Designing an antibody Fv against a conjugal transfer protein

How does an antibody hold a surface that mixes oily side chains, exposed backbone and charges of both signs? That is the problem posed by this site on a conjugal transfer protein. Every polar group buried there gives up water and needs a partner in return.

The target sequence: MEDKQILLDNISKVHTTEMGIDRIKKNLKLNTNDVVEFCKNKILDKNCNIYKQGKNWYCEIDNIKITINSYSYTIITAHLIK

The starting design: VH: QVQLQESGAEVMKPGASVKISCKATGYILLFFTHEWVKQRPGHGLEWIGEIRPFTGTTYYNEKFKGKATFTADTSSNTAYMQLSSLTSEDSAVYYCARGSRQGLYWGQGTTLTVSS VL: DIELTQSPATLSVTPGDSVSLSCRASQSVENLLHWYQQKSHESPRLLIKYATRLESGIPSRFSGSGSGTDFTLSINSVETEDFGMYFCQQNYGDPETFGGGTKLEIK

Computed backbone of the complex, before any changes:
Amino acid sequence: MEDKQILLDNISKVHTTEMGIDRIKKNLKLNTNDVVEFCKNKILDKNCNIYKQGKNWYCEIDNIKITINSYSYTIITAHLIK
Amino acid sequence: QVQLQESGAEVMKPGASVKISCKATGYILLFFTHEWVKQRPGHGLEWIGEIRPFTGTTYYNEKFKGKATFTADTSSNTAYMQLSSLTSEDSAVYYCARGSRQGLYWGQGTTLTVSS
Amino acid sequence: DIELTQSPATLSVTPGDSVSLSCRASQSVENLLHWYQQKSHESPRLLIKYATRLESGIPSRFSGSGSGTDFTLSINSVETEDFGMYFCQQNYGDPETFGGGTKLEIK
Repeated sequence: MEDKQILLDNISKVHTTEMGIDRIKKNLKLNTNDVVEFCKNKILDKNCNIYKQGKNWYCEIDNIKITINSYSYTIITAHLIK
Repeated sequence: QVQLQESGAEVMKPGASVKISCKATGYILLFFTHEWVKQRPGHGLEWIGEIRPFTGTTYYNEKFKGKATFTADTSSNTAYMQLSSLTSEDSAVYYCARGSRQGLYWGQGTTLTVSS
Repeated sequence: DIELTQSPATLSVTPGDSVSLSCRASQSVENLLHWYQQKSHESPRLLIKYATRLESGIPSRFSGSGSGTDFTLSINSVETEDFGMYFCQQNYGDPETFGGGTKLEIK
């Protein structure tokens, strides 16, 4: 579908804030500051389910849910959904 | 530089088991799905399955269920495939690969020869 | 399983010729079709991703087209380093599958 292809085609625009880096690192229990690269590569995984709801894309893979604002490509949060 | 280093060639007897390693350098194993592929002359390339190291979740091609077992060790940045109950049909080159929607990035391959 | 049929099986050409290699899927794989080159005694190398997108570092004489079920790899002005095997691969469905390959050889 066209919506997920828009995110995939614009993956290079995906970013987050300094506070976003710290939040995502903590939420996903990562031991690296490369959290944007982690999220980009999870979104690019063939197993990632991508859908748009309201103003956000939601990307689900590996019990992770990544939330991205569709206008700014900002990762709002990422967390474990267990 | 991104690289997948597989363990060296193996010569095994029928009925044995073998464990092939795939060490990732230049990237973090945890970030990606890792896939395994079998290549034999006359049989082409066959997808064996994949592992997602972040959760340890595995998926196997039905043809290889019971034959192949995947594991991953994030602390050593290495993925593994074990092949059990070897027969001559298991003689092949085995590749590990880093997977994505955008295709595969391949290791150098491991040649397995099963002979009595 | 989604079957990928490549044709021709062998393509004999002179350097400088332009060629097209076909990959046909038994059902739609959308754009999740990728092309690889494999030279003798080497692992496959990714050439084209998403059916049409040239991988970084691959010469621009390579191009891909198609979507759904019919896909083409084109090589404009074949060079001597291009001889070898070419495979298509789909990762739309499980299991992932590969075409049988096209051998590009010198005439």

All structures and effects here come from computer prediction, and real binding may differ. Numbering runs sequentially along each chain. Antibody residues are marked heavy or light, and unmarked residues belong to the target. Each trial is compared with the current lead, initially the starting design.

Trial 1. Heavy Leu30, in CDR-H1, rests against target Phe38 and makes a backbone hydrogen bond to Lys42. Would changing it to Ile hurt the antibody's grip? Result: No, predicted binding improves greatly, and this becomes the current lead. Both contacts persist, so they do not explain the gain. Perhaps branching nearer the backbone steadies the loop.

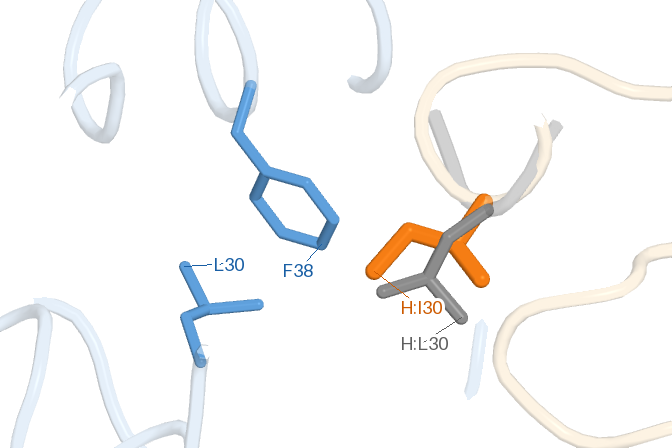
Heavy Leu30 to Ile beside target Leu30 and Phe38, with the old side chain gray, the new one orange and target residues blue. Only one of the repeated predictions is pictured each time, with dashes for its possible hydrogen bonds; the text goes by what most predictions agree on, which may be fewer bonds.

Trial 2. Heavy Thr33 hydrogen-bonds to Asp45, heavy Ser100 grazes Leu44 and Lys46, and light Tyr50 has no stable contact. Does changing heavy Thr33 to Ser, heavy Ser100 to Met and light Tyr50 to Asp help, hurt or do neither? Result: The predicted effect is about neutral, and the current lead stays. The serine loses the hydrogen bond, the methionine packs against Leu44, and the aspartate finds no partner. Gains and losses may cancel.

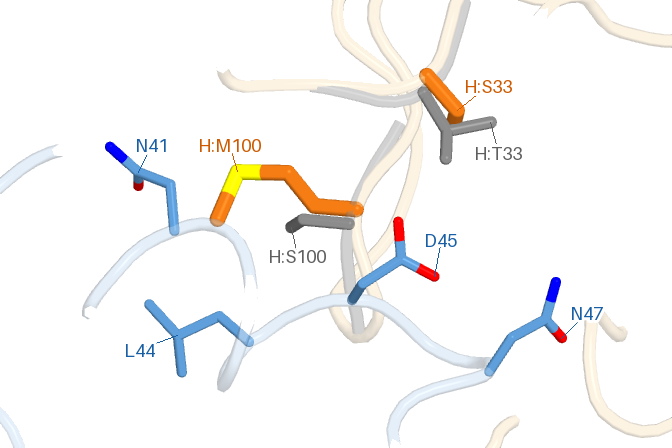
Heavy Ser100 to Met and heavy Thr33 to Ser, with target Asn41, Leu44, Asp45 and Asn47.

Trial 3. Heavy Arg101, in CDR-H3, lies against Leu8, Leu44, Asp45 and Lys46 and hydrogen-bonds to the backbone of Ile43, Leu44, Asp45 and Cys48. Light Asp94 forms a salt bridge with Lys46. Is binding preserved, improved or reduced following heavy Arg101 to Asn, light Asp94 to Glu and, beside Leu44, heavy Ser100 to Thr? Result: Sharply reduced, in the prediction. The shorter asparagine misses Cys48 and Lys46, the glutamate loses the bridge, and the threonine makes only glancing contact. Any of them could contribute.

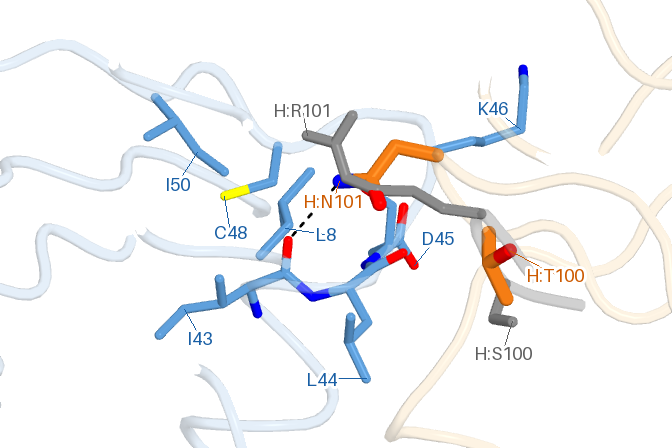
Heavy Arg101 to Asn and heavy Ser100 to Thr, with target Leu8, Ile43 through Lys46, and Cys48.

Trial 4. Heavy Ser100 only skims Leu44 and Lys46. Would heavy Ser100 to Thr, alone, outcompete the current lead? Result: No, it is predicted to lose. Threonine skims the same residues, leaving the decline unexplained by contacts. Its branch may suit the loop's shape poorly.

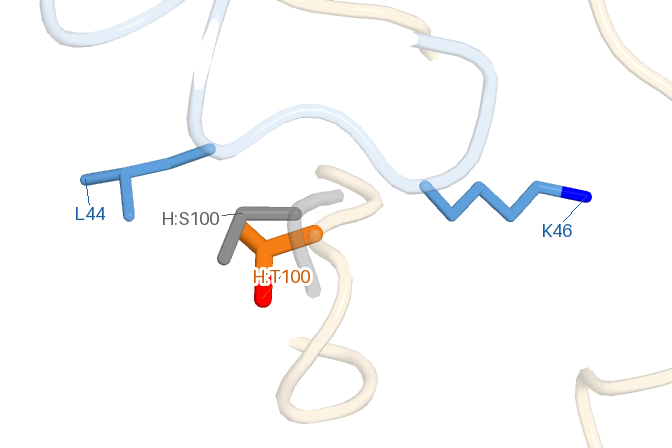
Heavy Ser100 to Thr, with target Leu44 and Lys46.

Trial 5. Heavy Glu50 and light Asp94 both form salt bridges with Lys46, which light Asn91 brushes. Heavy Glu50 also hydrogen-bonds to Asn47. What happens with heavy Glu50 to Tyr, light Asn91 to Ala and light Asp94 to Leu? Result: Predicted binding falls steeply. The alanine packs against Lys46, but both bridges and the bond to Asn47 vanish. Stripping two counter-charges from one lysine is a plausible cause.

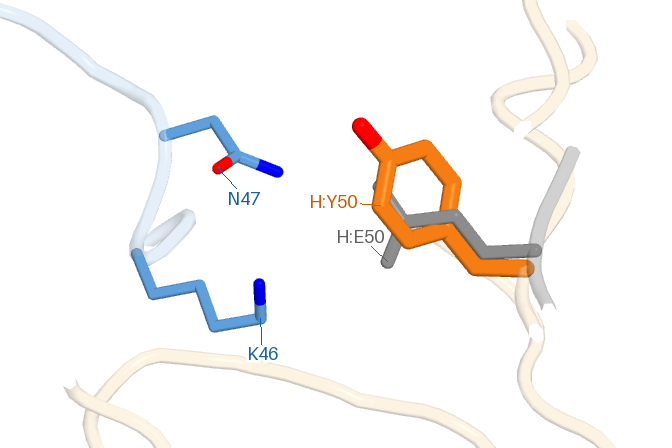
Heavy Glu50 to Tyr, with target Lys46 and Asn47.

Trial 6. Light Asn91, in CDR-L3, sits at the edge of contact with Lys46. Should we expect changing it to Asp to boost binding? Result: No, expect a large decline. The aspartate remains marginal and forms no salt bridge. With three antibody acids already around this lysine, another may bring repulsion and the cost of shedding water without any reward.

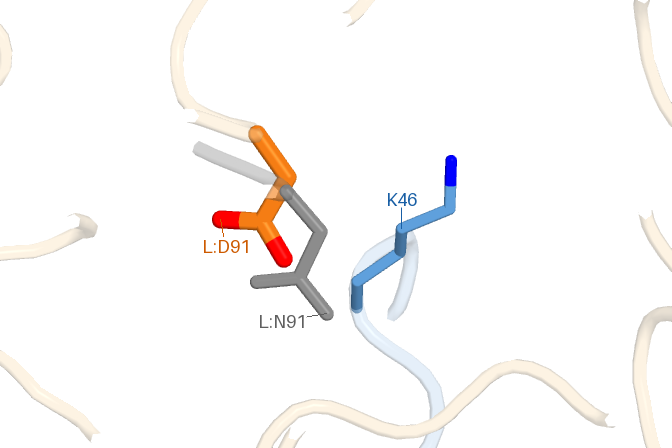
Light Asn91 to Asp, with target Lys46.

Trial 7. Heavy Thr33 bonds to Asp45, heavy Arg101 holds the target backbone, and light Arg53 pairs with Asp9. Would heavy Thr33 to Asn, heavy Arg101 to Phe and light Arg53 to Gln hurt the grip? Result: Yes, predicted binding is much weaker. The asparagine keeps its bond, but the Asp9 bridge disappears, as do heavy Glu50's bonds. The phenylalanine touches only Leu44, and its ring cannot replace arginine's hydrogen bond donors. The blame may be shared.

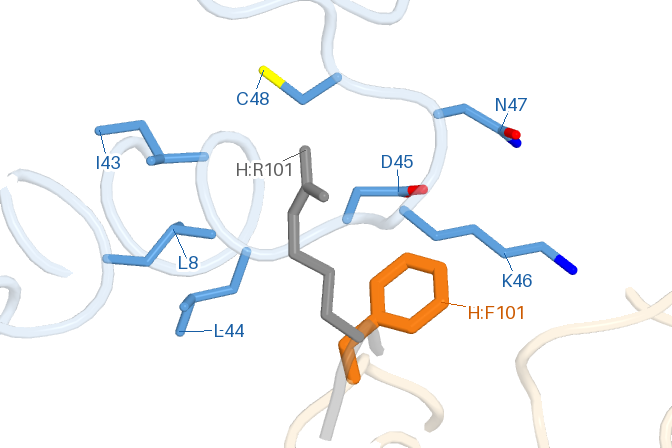
Heavy Arg101 to Phe, with target Leu8 and Ile43 through Cys48.

Trial 8. Heavy Phe54, in CDR-H2, nestles against Phe38, Ile64 and Leu80. Would you rate changing it to Tyr as helpful, harmful or neutral? Result: It helps predicted binding and becomes the current lead. The ring keeps its hydrophobic neighbors and also meets Asp62, while a hydrogen bond forms to the backbone of Leu28. The added hydroxyl seems to find a polar partner without sacrificing packing.

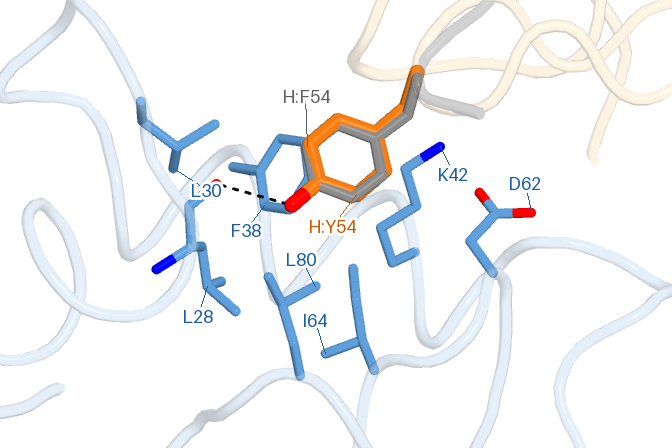
Heavy Phe54 to Tyr, with target Leu28, Phe38, Asp62, Ile64 and Leu80.

Trial 9. Heavy Arg101 makes its backbone bonds close to the like charge of Lys4. Is binding preserved, improved or reduced following heavy Arg101 to Tyr? Result: The prediction is a large reduction. Tyrosine hydrogen-bonds to Lys4 and keeps much of the packing, but loses the bonds to the Ile43 and Asp45 backbone. Arginine's ability to serve several carbonyls at once apparently outweighs the nearby repulsion.

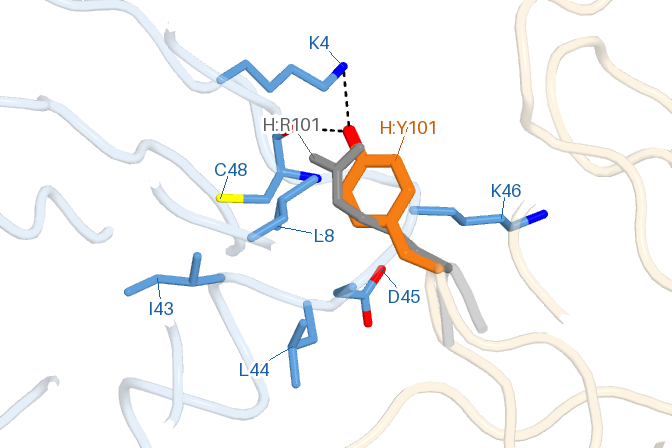
Heavy Arg101 to Tyr, with target Lys4, Leu8, Ile43 through Lys46, and Cys48.

Trial 10. Light Asn31, in CDR-L1, just reaches Gln5. Would changing it to Leu outcompete the current lead? Result: No, the model expects it to lose. Leucine hardly engages Gln5 either, although light Glu30 gains a bridge to Lys4 and light Tyr50 a hydrogen bond to Gln5. Those additions do not explain a loss, but an oily side chain may be unwelcome on this polar rim.

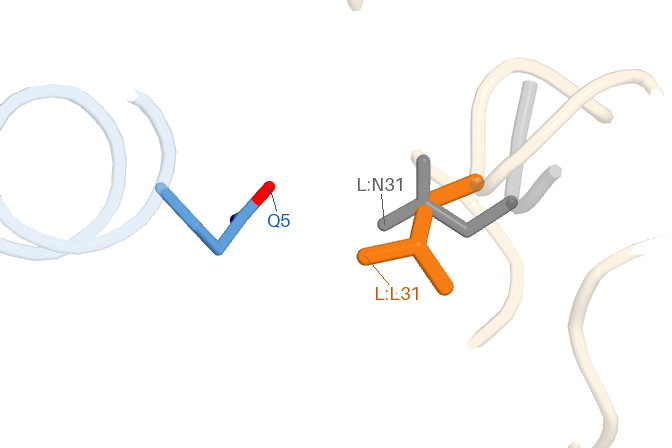
Light Asn31 to Leu, with target Gln5.

Trial 11. Heavy Ile28 contacts Thr32, heavy Phe32 contacts Asn41, and heavy Arg101 bonds along the target backbone. What happens with heavy Ile28 to Val, heavy Phe32 to Leu and heavy Arg101 to Gln? Result: Computed binding drops a long way. The valine loses Thr32, while the leucine retains Asn41. The glutamine keeps only the Asp45 backbone bond, which fits the arginine's importance, though this trial cannot isolate it.

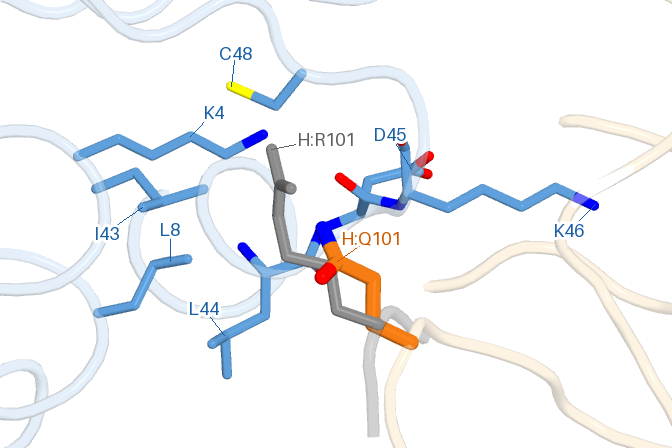
Heavy Arg101 to Gln, with target Lys4, Leu8, Ile43 through Lys46, and Cys48.

Trial 12. Heavy Gln102 grazes Leu44, light Asn31 grazes Gln5, and light Asp94 bridges to Lys46. Should we expect a boost from heavy Gln102 to Glu, light Asn31 to Ser and light Asp94 to Asn? Result: Yes, a boost is predicted, and all three enter the current lead. The glutamate stays peripheral, the serine has no lasting contact, and the asparagine hydrogen-bonds to Lys46. Less crowding of acids around that lysine might help, but no single change can claim the credit.

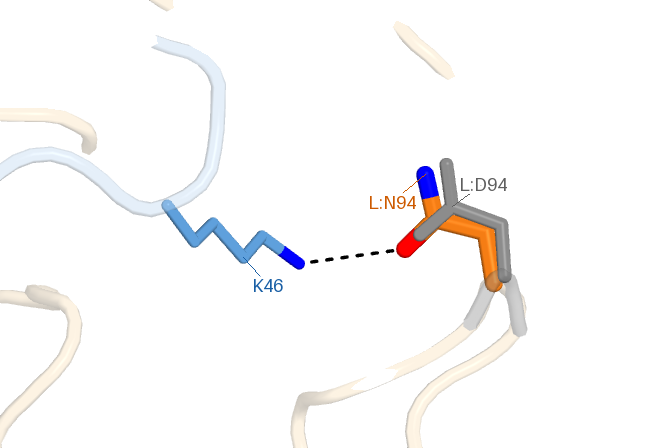
Light Asp94 to Asn, with target Lys46.

Trial 13. Heavy Tyr54 bonds to the Leu28 backbone and packs against target Leu30, Phe38, Asp62, Ile64 and Leu80. Would changing it to Ile hurt the grip? Result: Yes, it weakens predicted binding. Only the Phe38 and Asp62 contacts survive. Being hydrophobic is apparently not enough without the ring's reach and its hydroxyl.

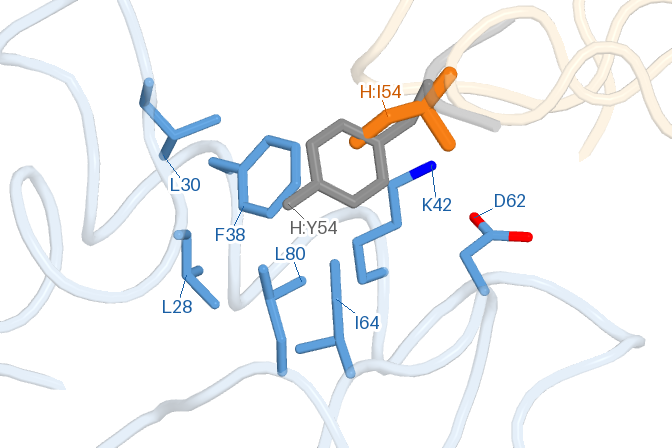
Heavy Tyr54 to Ile, with target Leu28, Leu30, Phe38, Asp62, Ile64 and Leu80.

Trial 14. Heavy Phe31 spreads across Thr32, Asp34, Glu37 and Phe38. Is changing it to Leu helpful, harmful or neutral? Result: It is predicted to hurt badly. Leucine gains a backbone bond to Asn41 but keeps only Phe38 of the old partners, and heavy Ile30 loses both its contacts. The broad ring probably seats this whole stretch of CDR-H1.

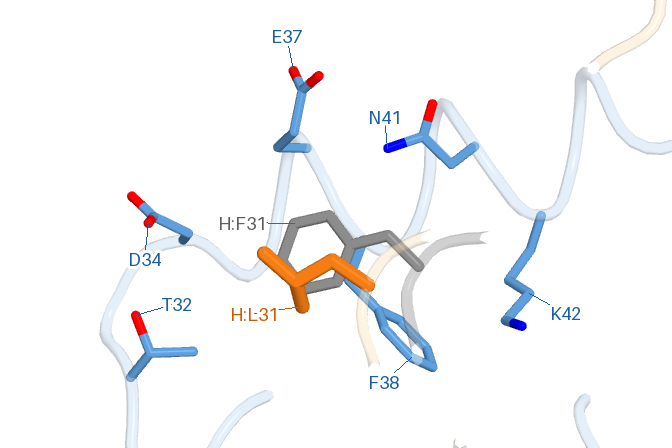
Heavy Phe31 to Leu, with target Thr32, Asp34, Glu37, Phe38 and Asn41.

Trial 15. Heavy Phe32 touches Asn41, heavy Tyr54 bonds to Leu28, and light Glu96 bridges to Lys46. Is binding preserved, improved or reduced following heavy Phe32 to Met, heavy Tyr54 to Phe and light Glu96 to Ile? Result: Greatly reduced, by prediction. The methionine still meets Asn41, but the Leu28 bond goes, and the isoleucine offers Lys46 only packing. Undoing trial 8 probably accounts for part of the loss, and the missing salt bridge may add to it.

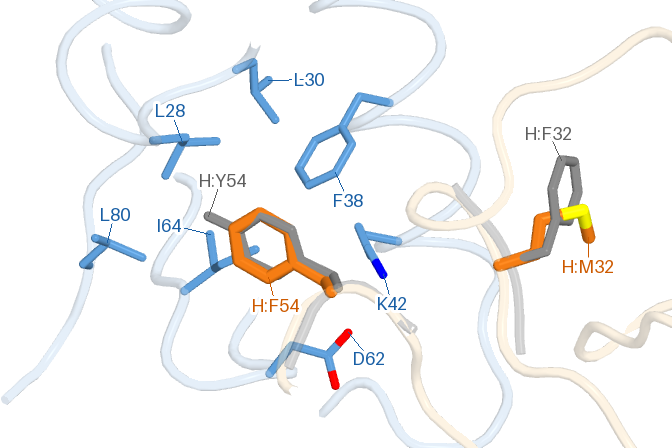
Heavy Tyr54 to Phe and heavy Phe32 to Met, with target Leu28, Phe38, Ile64 and Leu80.

Trial 16. Heavy Phe32 leans on Asn41. Would changing only this residue to Ile outcompete the current lead? Result: No, it is expected to fall behind. Isoleucine also touches Asn41, so the contacts give no clear answer. A flat ring may cover the amide or support the loop better.

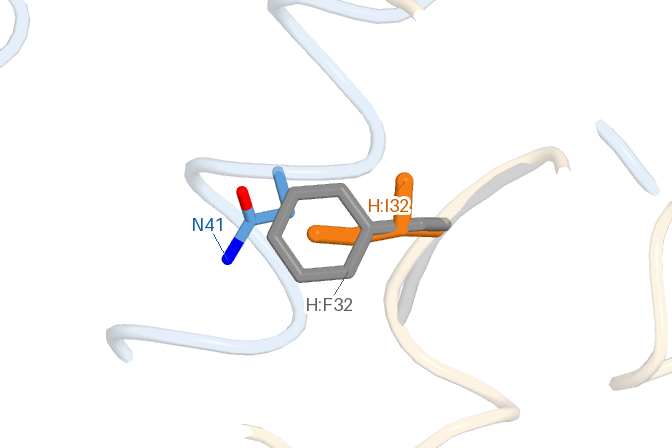
Heavy Phe32 to Ile, with target Asn41.

Trial 17. Heavy Glu50, in CDR-H2, pairs with Lys46 and hydrogen-bonds to Asn47. What happens if it changes to Arg? Result: Predicted binding goes down sharply. A bond to Asn47 remains, but a positive charge now faces Lys46, and heavy Arg52 trades its bridge with Asp62 for one with Asp45. Turning attraction into repulsion is the likely cause.

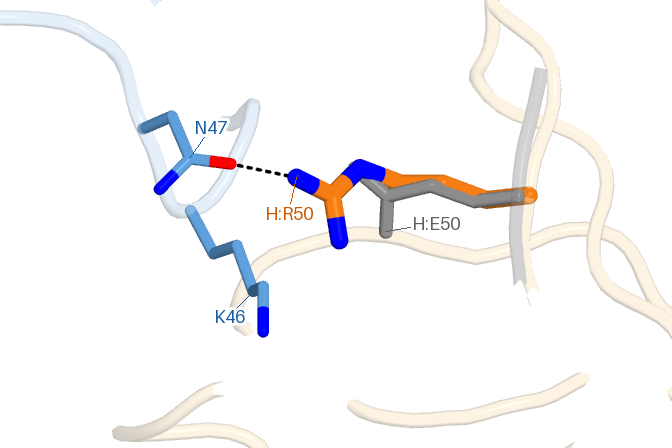
Heavy Glu50 to Arg, with target Lys46 and Asn47.

Trial 18. Heavy Thr55 rests against Asp62. Should we expect changing it to Val to boost binding? Result: No, expect essentially no change, so the current lead stays. Valine has a similar shape and makes the same contact, suggesting that the hydroxyl matters little.

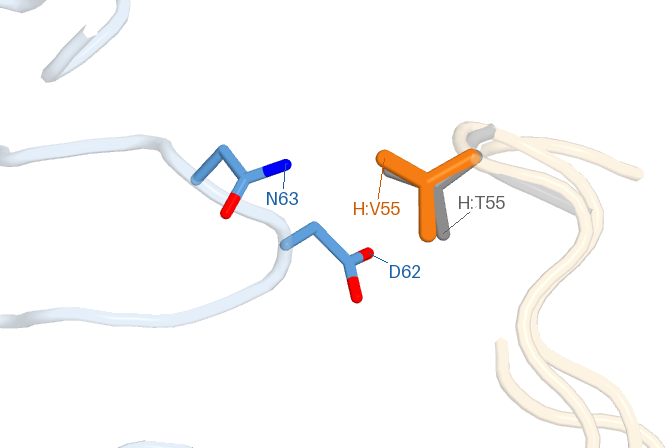
Heavy Thr55 to Val, with target Asp62 and Asn63.

The best design is the one from trial 12, carrying heavy Ile30, Tyr54 and Glu102 with light Ser31 and Asn94. Its predicted binding is far better than the start's, and its interface is modelled with confidence.

The final design: VH: QVQLQESGAEVMKPGASVKISCKATGYILIFFTHEWVKQRPGHGLEWIGEIRPYTGTTYYNEKFKGKATFTADTSSNTAYMQLSSLTSEDSAVYYCARGSREGLYWGQGTTLTVSS VL: DIELTQSPATLSVTPGDSVSLSCRASQSVESLLHWYQQKSHESPRLLIKYATRLESGIPSRFSGSGSGTDFTLSINSVETEDFGMYFCQQNYGNPETFGGGTKLEIK

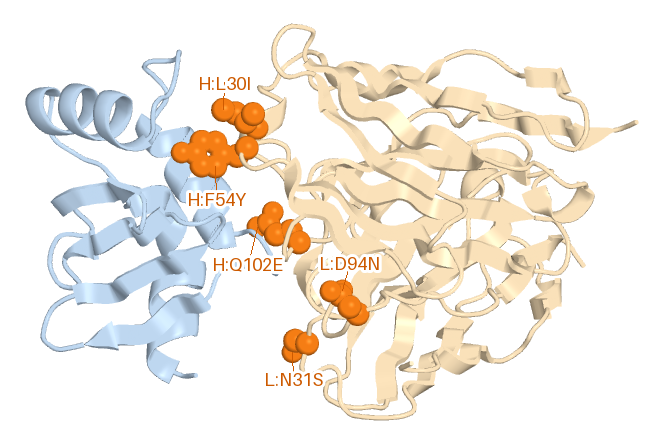
The final complex, with the target pale blue, the antibody pale orange and side chains that differ from the start as orange spheres.

So what does this target want? The predictions favor arginine at heavy 101, donating hydrogen bonds to the backbone between target Ile43 and Cys48. Around target Phe38, they favor isoleucine at heavy 30, phenylalanine at heavy 31 and 32, and tyrosine at heavy 54, whose ring covers a hydrophobic patch while its hydroxyl reaches the Leu28 backbone.

At target Lys46, they favor measured negative charge: glutamate at heavy 50 and, less certainly, at light 96, with a neutral amide acceptable at light 94. Heavy Thr33 with Asp45, heavy Arg52 with Asp62 and light Arg53 with Asp9 complete the modelled polar contacts, though none is tested alone. Heavy 55 tolerates threonine or valine.

The predictions argue against replacing the aromatic rings with aliphatic side chains, putting a positive charge at heavy 50 or adding an acid at light 91. Even marginal positions deserve care, since threonine at heavy 100 and leucine at light 31 each lower predicted binding.